How can a small helical protein grip a surface where greasy side chains lie among charges and exposed backbone? That is the problem posed by this site on the small subunit of molybdopterin converting factor from Actinomycetes. Covering nonpolar groups generally helps proteins associate, but any polar group taken out of water needs a new partner.

Target sequence: MAVVTVRYWAGAKRAAGVDHEMLAADTVGRLRAVLAERPALLQLSVVASFLVDGQRAHDTTALGDGAEVDVLPPFAGG

Starting minibinder, 80 residues long: SKQEIRSRILEVLSEIKYAGLTRKEIVEHLFEIGNLSHALTGDPEIDAEMADVMIKAINKELTDDEVYEEAREVVKKVLA

Predicted starting complex, target first:
Amino acid sequence: MAVVTVRYWAGAKRAAGVDHEMLAADTVGRLRAVLAERPALLQLSVVASFLVDGQRAHDTTALGDGAEVDVLPPFAGG
Amino acid sequence: SKQEIRSRILEVLSEIKYAGLTRKEIVEHLFEIGNLSHALTGDPEIDAEMADVMIKAINKELTDDEVYEEAREVVKKVLA
């Protein structure tokens, strides 16, 4: 099981209550599911884009130990 | 109002160049511009262009000056 650094930006940071944390997940899809288990992050987990080490990722993207994941909320009006 | 949104976009953009921001702060400013741009235009092509600048800033592909110049080019389209 990979341990990754998850960074939150903008509205994602407000929802998570921190700007980063360490989480365990082997794929982006698994990470999304981990976030979805927390009620404050459920909606974020559905709509967010993920970067893995700076590159756009999909649910099937593998996570290596020590990867940096950025959680990017979509742009929202106002 | 639309004019208030335009003014805020320009204010946020100016801070990227002149306020001595950290890279994290620059990325947060890009998110704010992206949100304001979306509110003003709703244009998914412009949204994608701003997201690309933001991703380059996050992964440190661009210098601070390059981030400013790329963000400014997108803002010119937003305010056209």

The binder faces the site with its second and third helices. Each candidate adds a mutation to the current lead, which is initially the starting design. All structures and changes in binding here are predictions, not measurements.

## Methionine at 47

What does D47M do to predicted affinity for the target? It reduces it. Binder Asp47, on helix 3, rests against the target's loop residue Phe75, and methionine does the same. The contacts do not explain the drop.

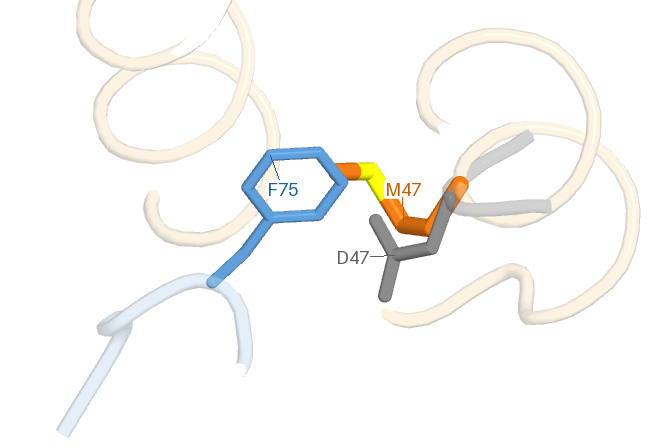
D47M beside target Phe75, with the old side chain gray, the new one orange and target residues blue. The close-ups each come from a single predicted structure, whose polar contacts are dashed; the text goes by what most predictions agree on, which may be fewer bonds.

## Valine at 58

What is the verdict on I58V? It is predicted to be very detrimental. Binder Ile58, on helix 3, lies against target strand residues Leu51 and Leu72. Valine, a carbon shorter, meets target Trp9 and Asp70 instead. Binder Glu28 also loses its packing against target Trp9, and binder His38 parts from target Phe75, suggesting that the shorter side chain changes how the whole binder sits.

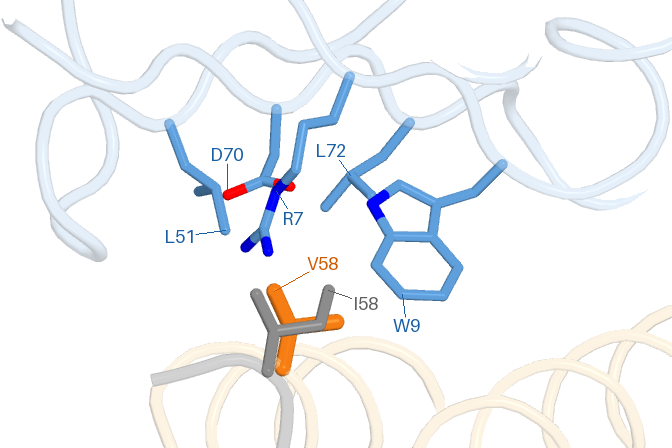
I58V among target Trp9, Leu51, Asp70 and Leu72.

## Aspartate at 55

Is I55D predicted to strengthen or weaken binding? It is predicted to weaken it greatly. Binder Ile55, on helix 3, covers target Leu51 and Arg56, whereas the aspartate candidate cannot be placed reliably on the target. An acid might seem a good partner for arginine, but losing a well-fitted nonpolar contact probably matters more.

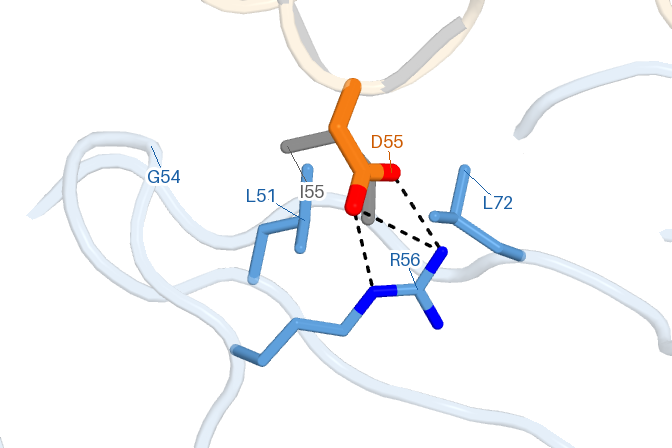
I55D near target Leu51, Arg56 and Leu72.

## Proline at 52

How does D52P change affinity? It probably lowers it sharply, according to the prediction. Binder Asp52 forms a salt bridge with target Arg56, and with proline no dependable complex emerges. Proline removes the charge and may also distort helix 3, and this candidate cannot separate those effects.

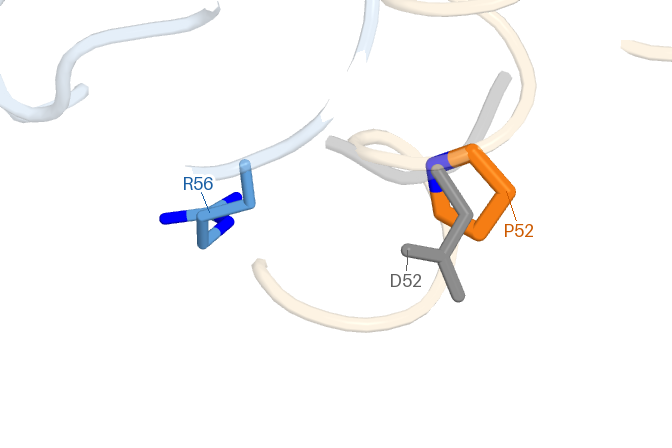
D52P beside target Arg56.

## Arginine at 34

In which direction does G34R shift predicted affinity? Steeply downward. Binder Gly34, on helix 2, only grazes target Phe75, and arginine leaves the binding arrangement uncertain. Glycine can look like a vacancy to fill, but here the target may pass too close to admit a bulky side chain.

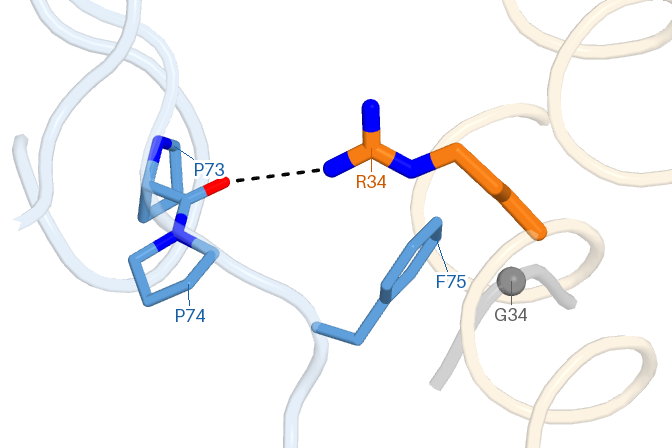
G34R near target Pro73, Pro74 and Phe75.

## Arginine at 31

What does F31R do to computed affinity? It reduces it severely. From helix 2, binder Phe31 nestles among target Trp9, Ala10, Leu72, Pro73 and Phe75. Arginine yields no trustworthy bound structure, plausibly because a flexible, charged chain is a poor substitute for a flat ring in these nonpolar surroundings.

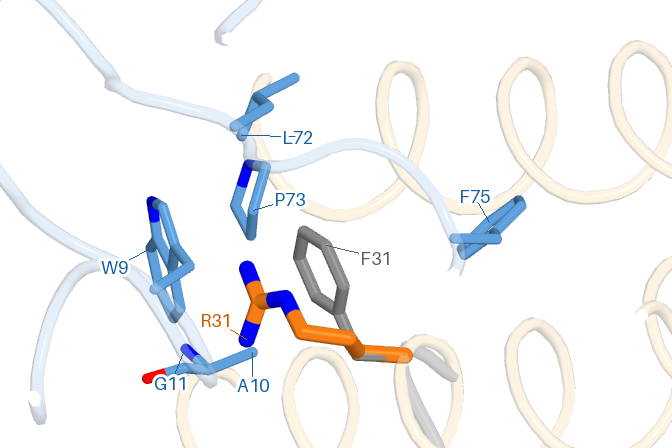
F31R, laid onto the current lead's pose, among target Trp9, Ala10, Leu72, Pro73 and Phe75.

## Tyrosine at 35

And the verdict on N35Y? It is detrimental to predicted binding. Binder Asn35, on helix 2, touches target Ala76 and hydrogen-bonds to its backbone. Tyrosine trades this for contact with target Ala10, Phe75 and Gly78. Meanwhile binder Ala39, Ala51 and Ile58 lose touch with target Gly77, Phe75 and Leu72, respectively. The ring's new contacts apparently do not repay those losses.

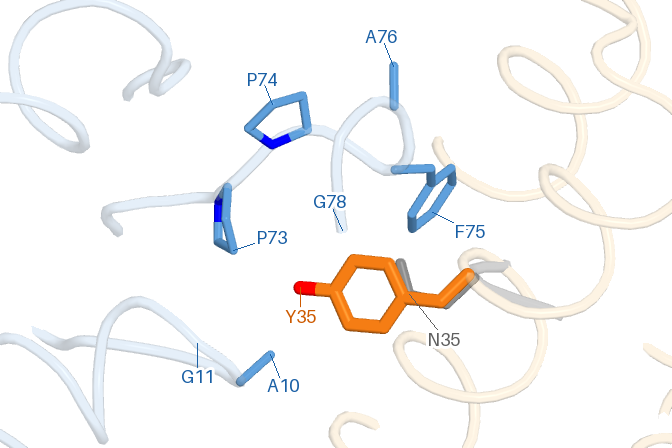
N35Y near target Ala10, Phe75, Ala76 and Gly78.

## Valine at 31

Should F31V strengthen or weaken binding? It is predicted to weaken it greatly. Without the binder ring that spans from target Trp9 to Phe75, the complex again cannot be modelled with confidence. Since valine is nonpolar, greasiness alone seems insufficient here, and the size and shape of phenylalanine probably count too.

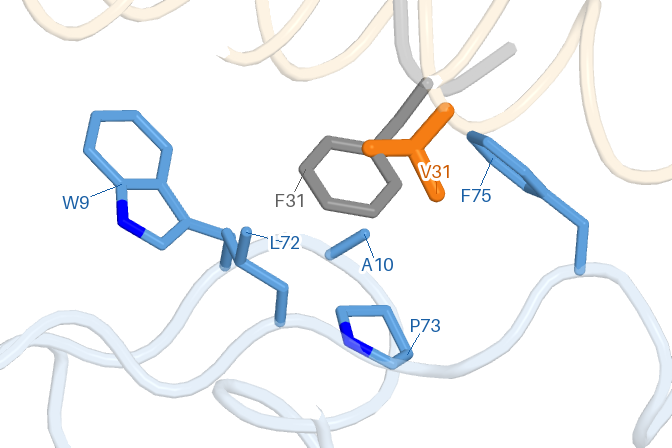
F31V among target Trp9, Ala10, Leu72, Pro73 and Phe75.

## Leucine at 55

How does I55L change affinity? It is expected to lower it a great deal. Leucine keeps the binder's contact with target Leu51 but loses the one with Arg56. Leucine and isoleucine differ only in branching, so this result, alongside I55D, suggests that the position needs a particular nonpolar shape.

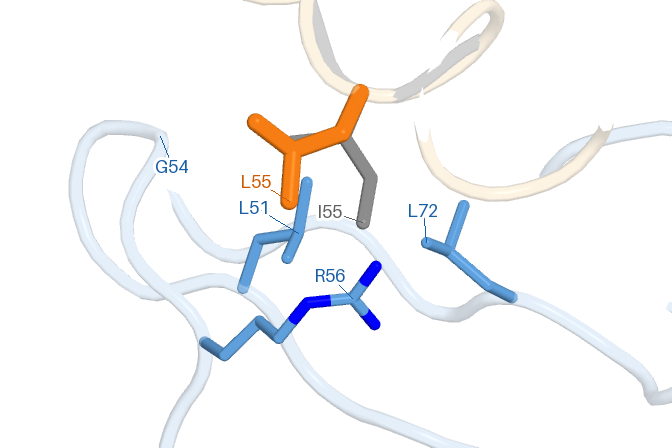
I55L near target Leu51, Arg56 and Leu72.

## Glycine at 58

Which way does I58G shift predicted affinity? Far downward. Glycine deletes the binder side chain that reaches target Leu51 and Leu72, and no reliable docking remains. Lost packing is the likely cause, as with valine, and glycine's flexibility may also loosen the helix.

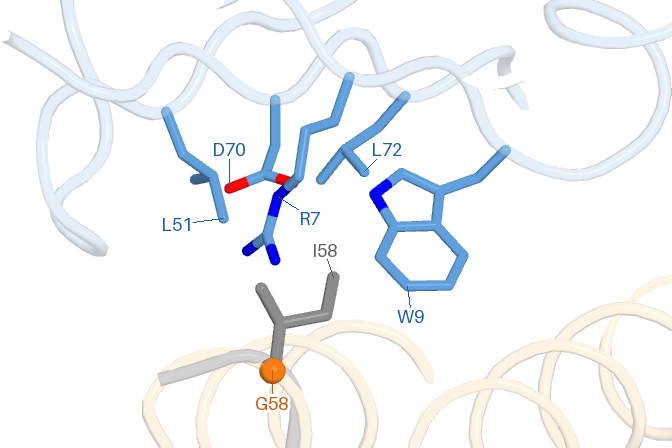
I58G, laid onto the current lead's pose, near target Trp9, Leu51, Asp70 and Leu72.

## Alanine at 59

What does N59A do to predicted affinity? It raises it, and this candidate becomes the current lead. Binder Asn59, on helix 3, sits against target Gly54 and hydrogen-bonds to its backbone. Alanine keeps the contact without the bond. A small, helix-favoring residue may fit this close approach better, and a hydrogen bond does not always repay the cost of shedding water.

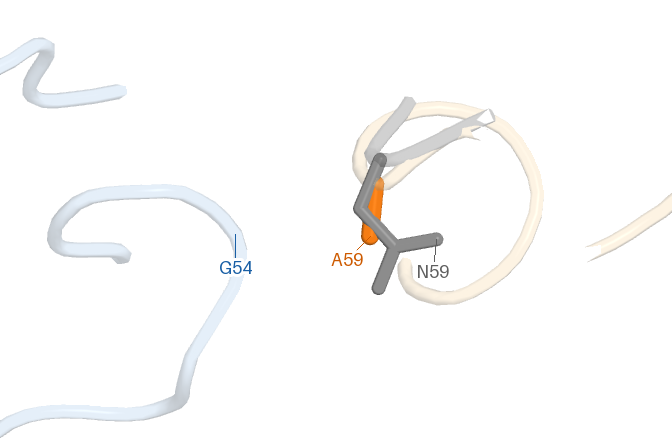
N59A beside target Gly54.

## Aspartate at 24

What is the verdict on K24D? It is predicted to be beneficial, so it joins N59A in the current lead. Before the mutation, binder Lys24 on helix 2 leans on target Trp9 and forms a salt bridge with target Asp19. Aspartate stays against Trp9 and gives up the bridge, while binder Ile58 gains contact with target Asp70. A small repositioning may help, but the contacts do not clearly explain why reversing the charge is favored.

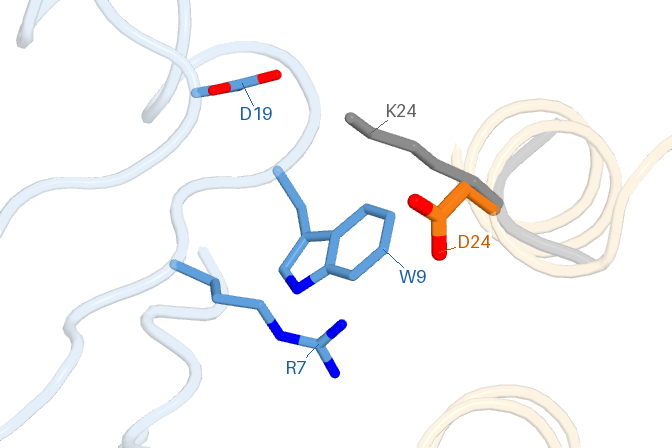
K24D near target Arg7, Trp9 and Asp19.

## Isoleucine at 54

Is M54I predicted to strengthen or weaken binding? It is predicted to strengthen it, and it is carried forward with N59A and K24D. Both methionine and isoleucine at this helix 3 position touch target Phe75, but binder Ile58 now also reaches target Trp9. The stiffer, branched side chain may seat the helix more snugly.

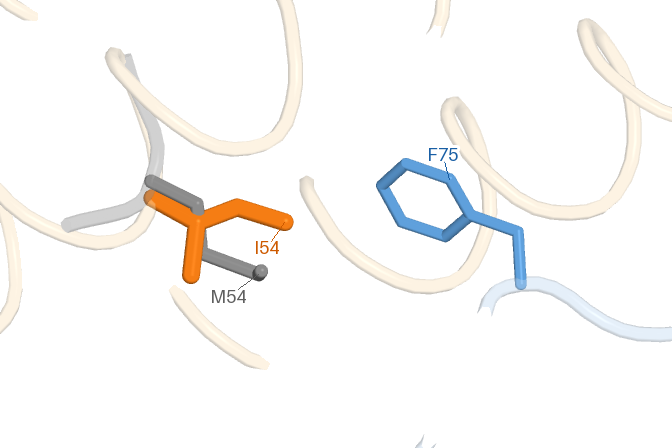
M54I beside target Phe75.

## Leucine at 59

How does A59L change affinity? It is expected to lower it sharply, so alanine stays. Leucine still touches target Gly54, but binder Glu28 and Phe31 lose their packing against target Trp9, and binder Ile58 leaves target Leu51. The added bulk probably props the surfaces apart, which also fits alanine's advantage over asparagine.

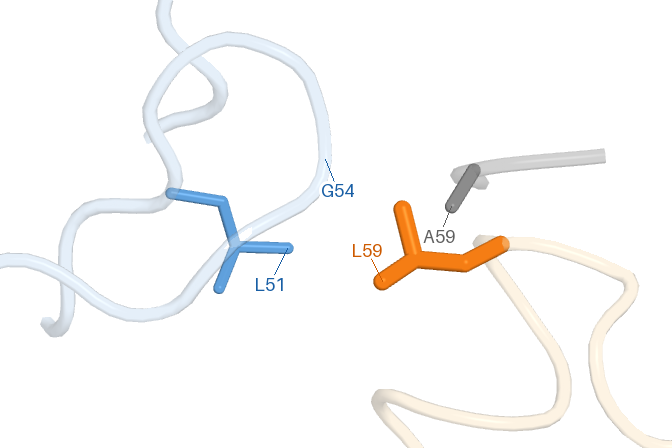
A59L near target Leu51 and Gly54.

## Valine at 34

In which direction does G34V move computed affinity? Downward, by a wide margin. Valine presses against target Phe75, which glycine merely brushes, and binder Ile55 also gains contact with that ring. However, binder Asn35 and His38 lose it, and binder Glu28 comes away from target Trp9. As with arginine, filling this space seems to crowd the interface.

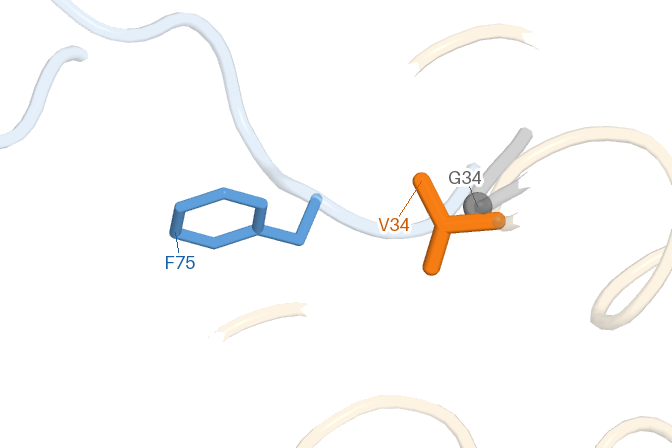
G34V beside target Phe75.

## Tyrosine at 58

What does I58Y do to predicted affinity? It reduces it drastically. In the current lead, binder Ile58 fits among target Trp9, Leu51 and Asp70, while tyrosine gives no convincing placement. The ring is probably too large for a spot that valine and glycine appear to underfill.

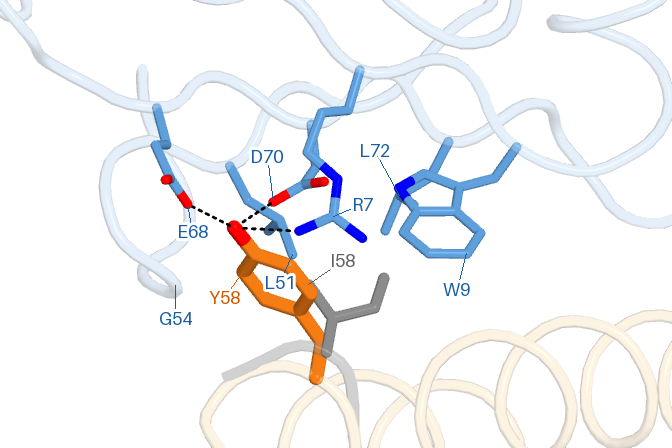
I58Y among target Trp9, Leu51, Asp70 and Leu72.

## Phenylalanine at 47

And the verdict on D47F? It is very detrimental to predicted binding. The binder's new ring touches target Phe75, just as aspartate does, so the contacts offer no explanation. Since methionine also fares worse, this position may prefer a short or charged side chain.

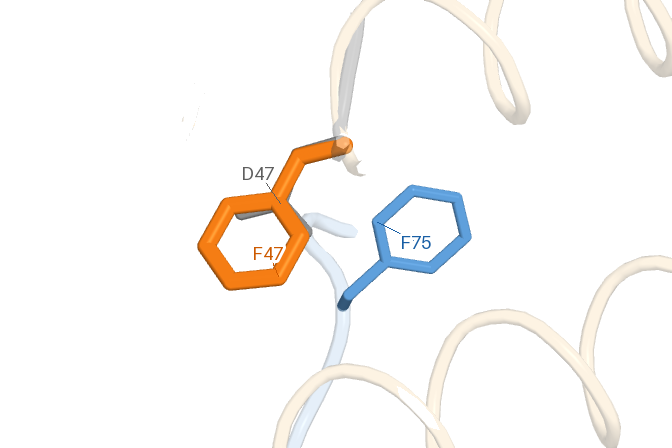
D47F beside target Phe75.

## What the target wants

The best design carries K24D, M54I and N59A. It is predicted to bind far better than the starting design, with a confidently modelled interface.

Its sequence: SKQEIRSRILEVLSEIKYAGLTRDEIVEHLFEIGNLSHALTGDPEIDAEMADVIIKAIAKELTDDEVYEEAREVVKKVLA

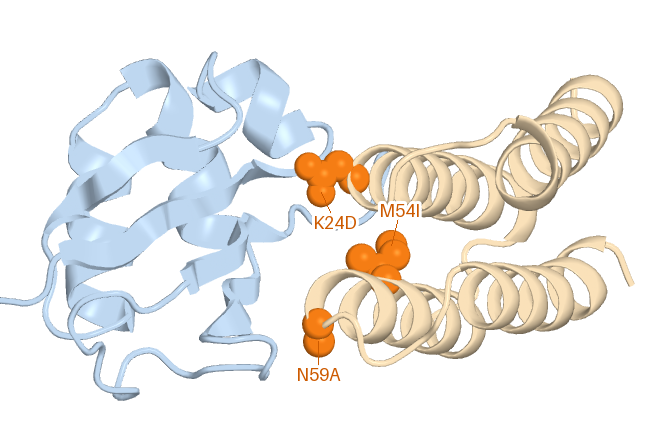
The whole final complex, with the target pale blue, the binder pale orange and the side chains changed by K24D, M54I and N59A as orange spheres.

The predictions favor a closely fitted nonpolar core. On the binder, that means an aromatic Phe31 between target Trp9 and Phe75, Ile54 against target Phe75, and Ile55 and Ile58 over the strand surface around target Leu51. Shape appears to matter as much as greasiness, since even leucine at 55 or valine at 58 carries a large predicted cost.

Around that core, they favor binder Asn35 bonding to the backbone of target Ala76, binder Asp52 pairing with target Arg56, and aspartate at binder positions 24 and 47. Binder Glu28 engages target Lys13 and the Ala10 backbone, though no candidate tests its importance.

Where the target comes close, the predictions favor small binder residues: Gly34 beside target Phe75, and Ala59 against target Gly54. They argue against adding bulk at those spots, putting charge at 31 or 55, resizing 58, introducing proline at 52, or replacing the polar residues at 35 and 47 with large, greasier ones.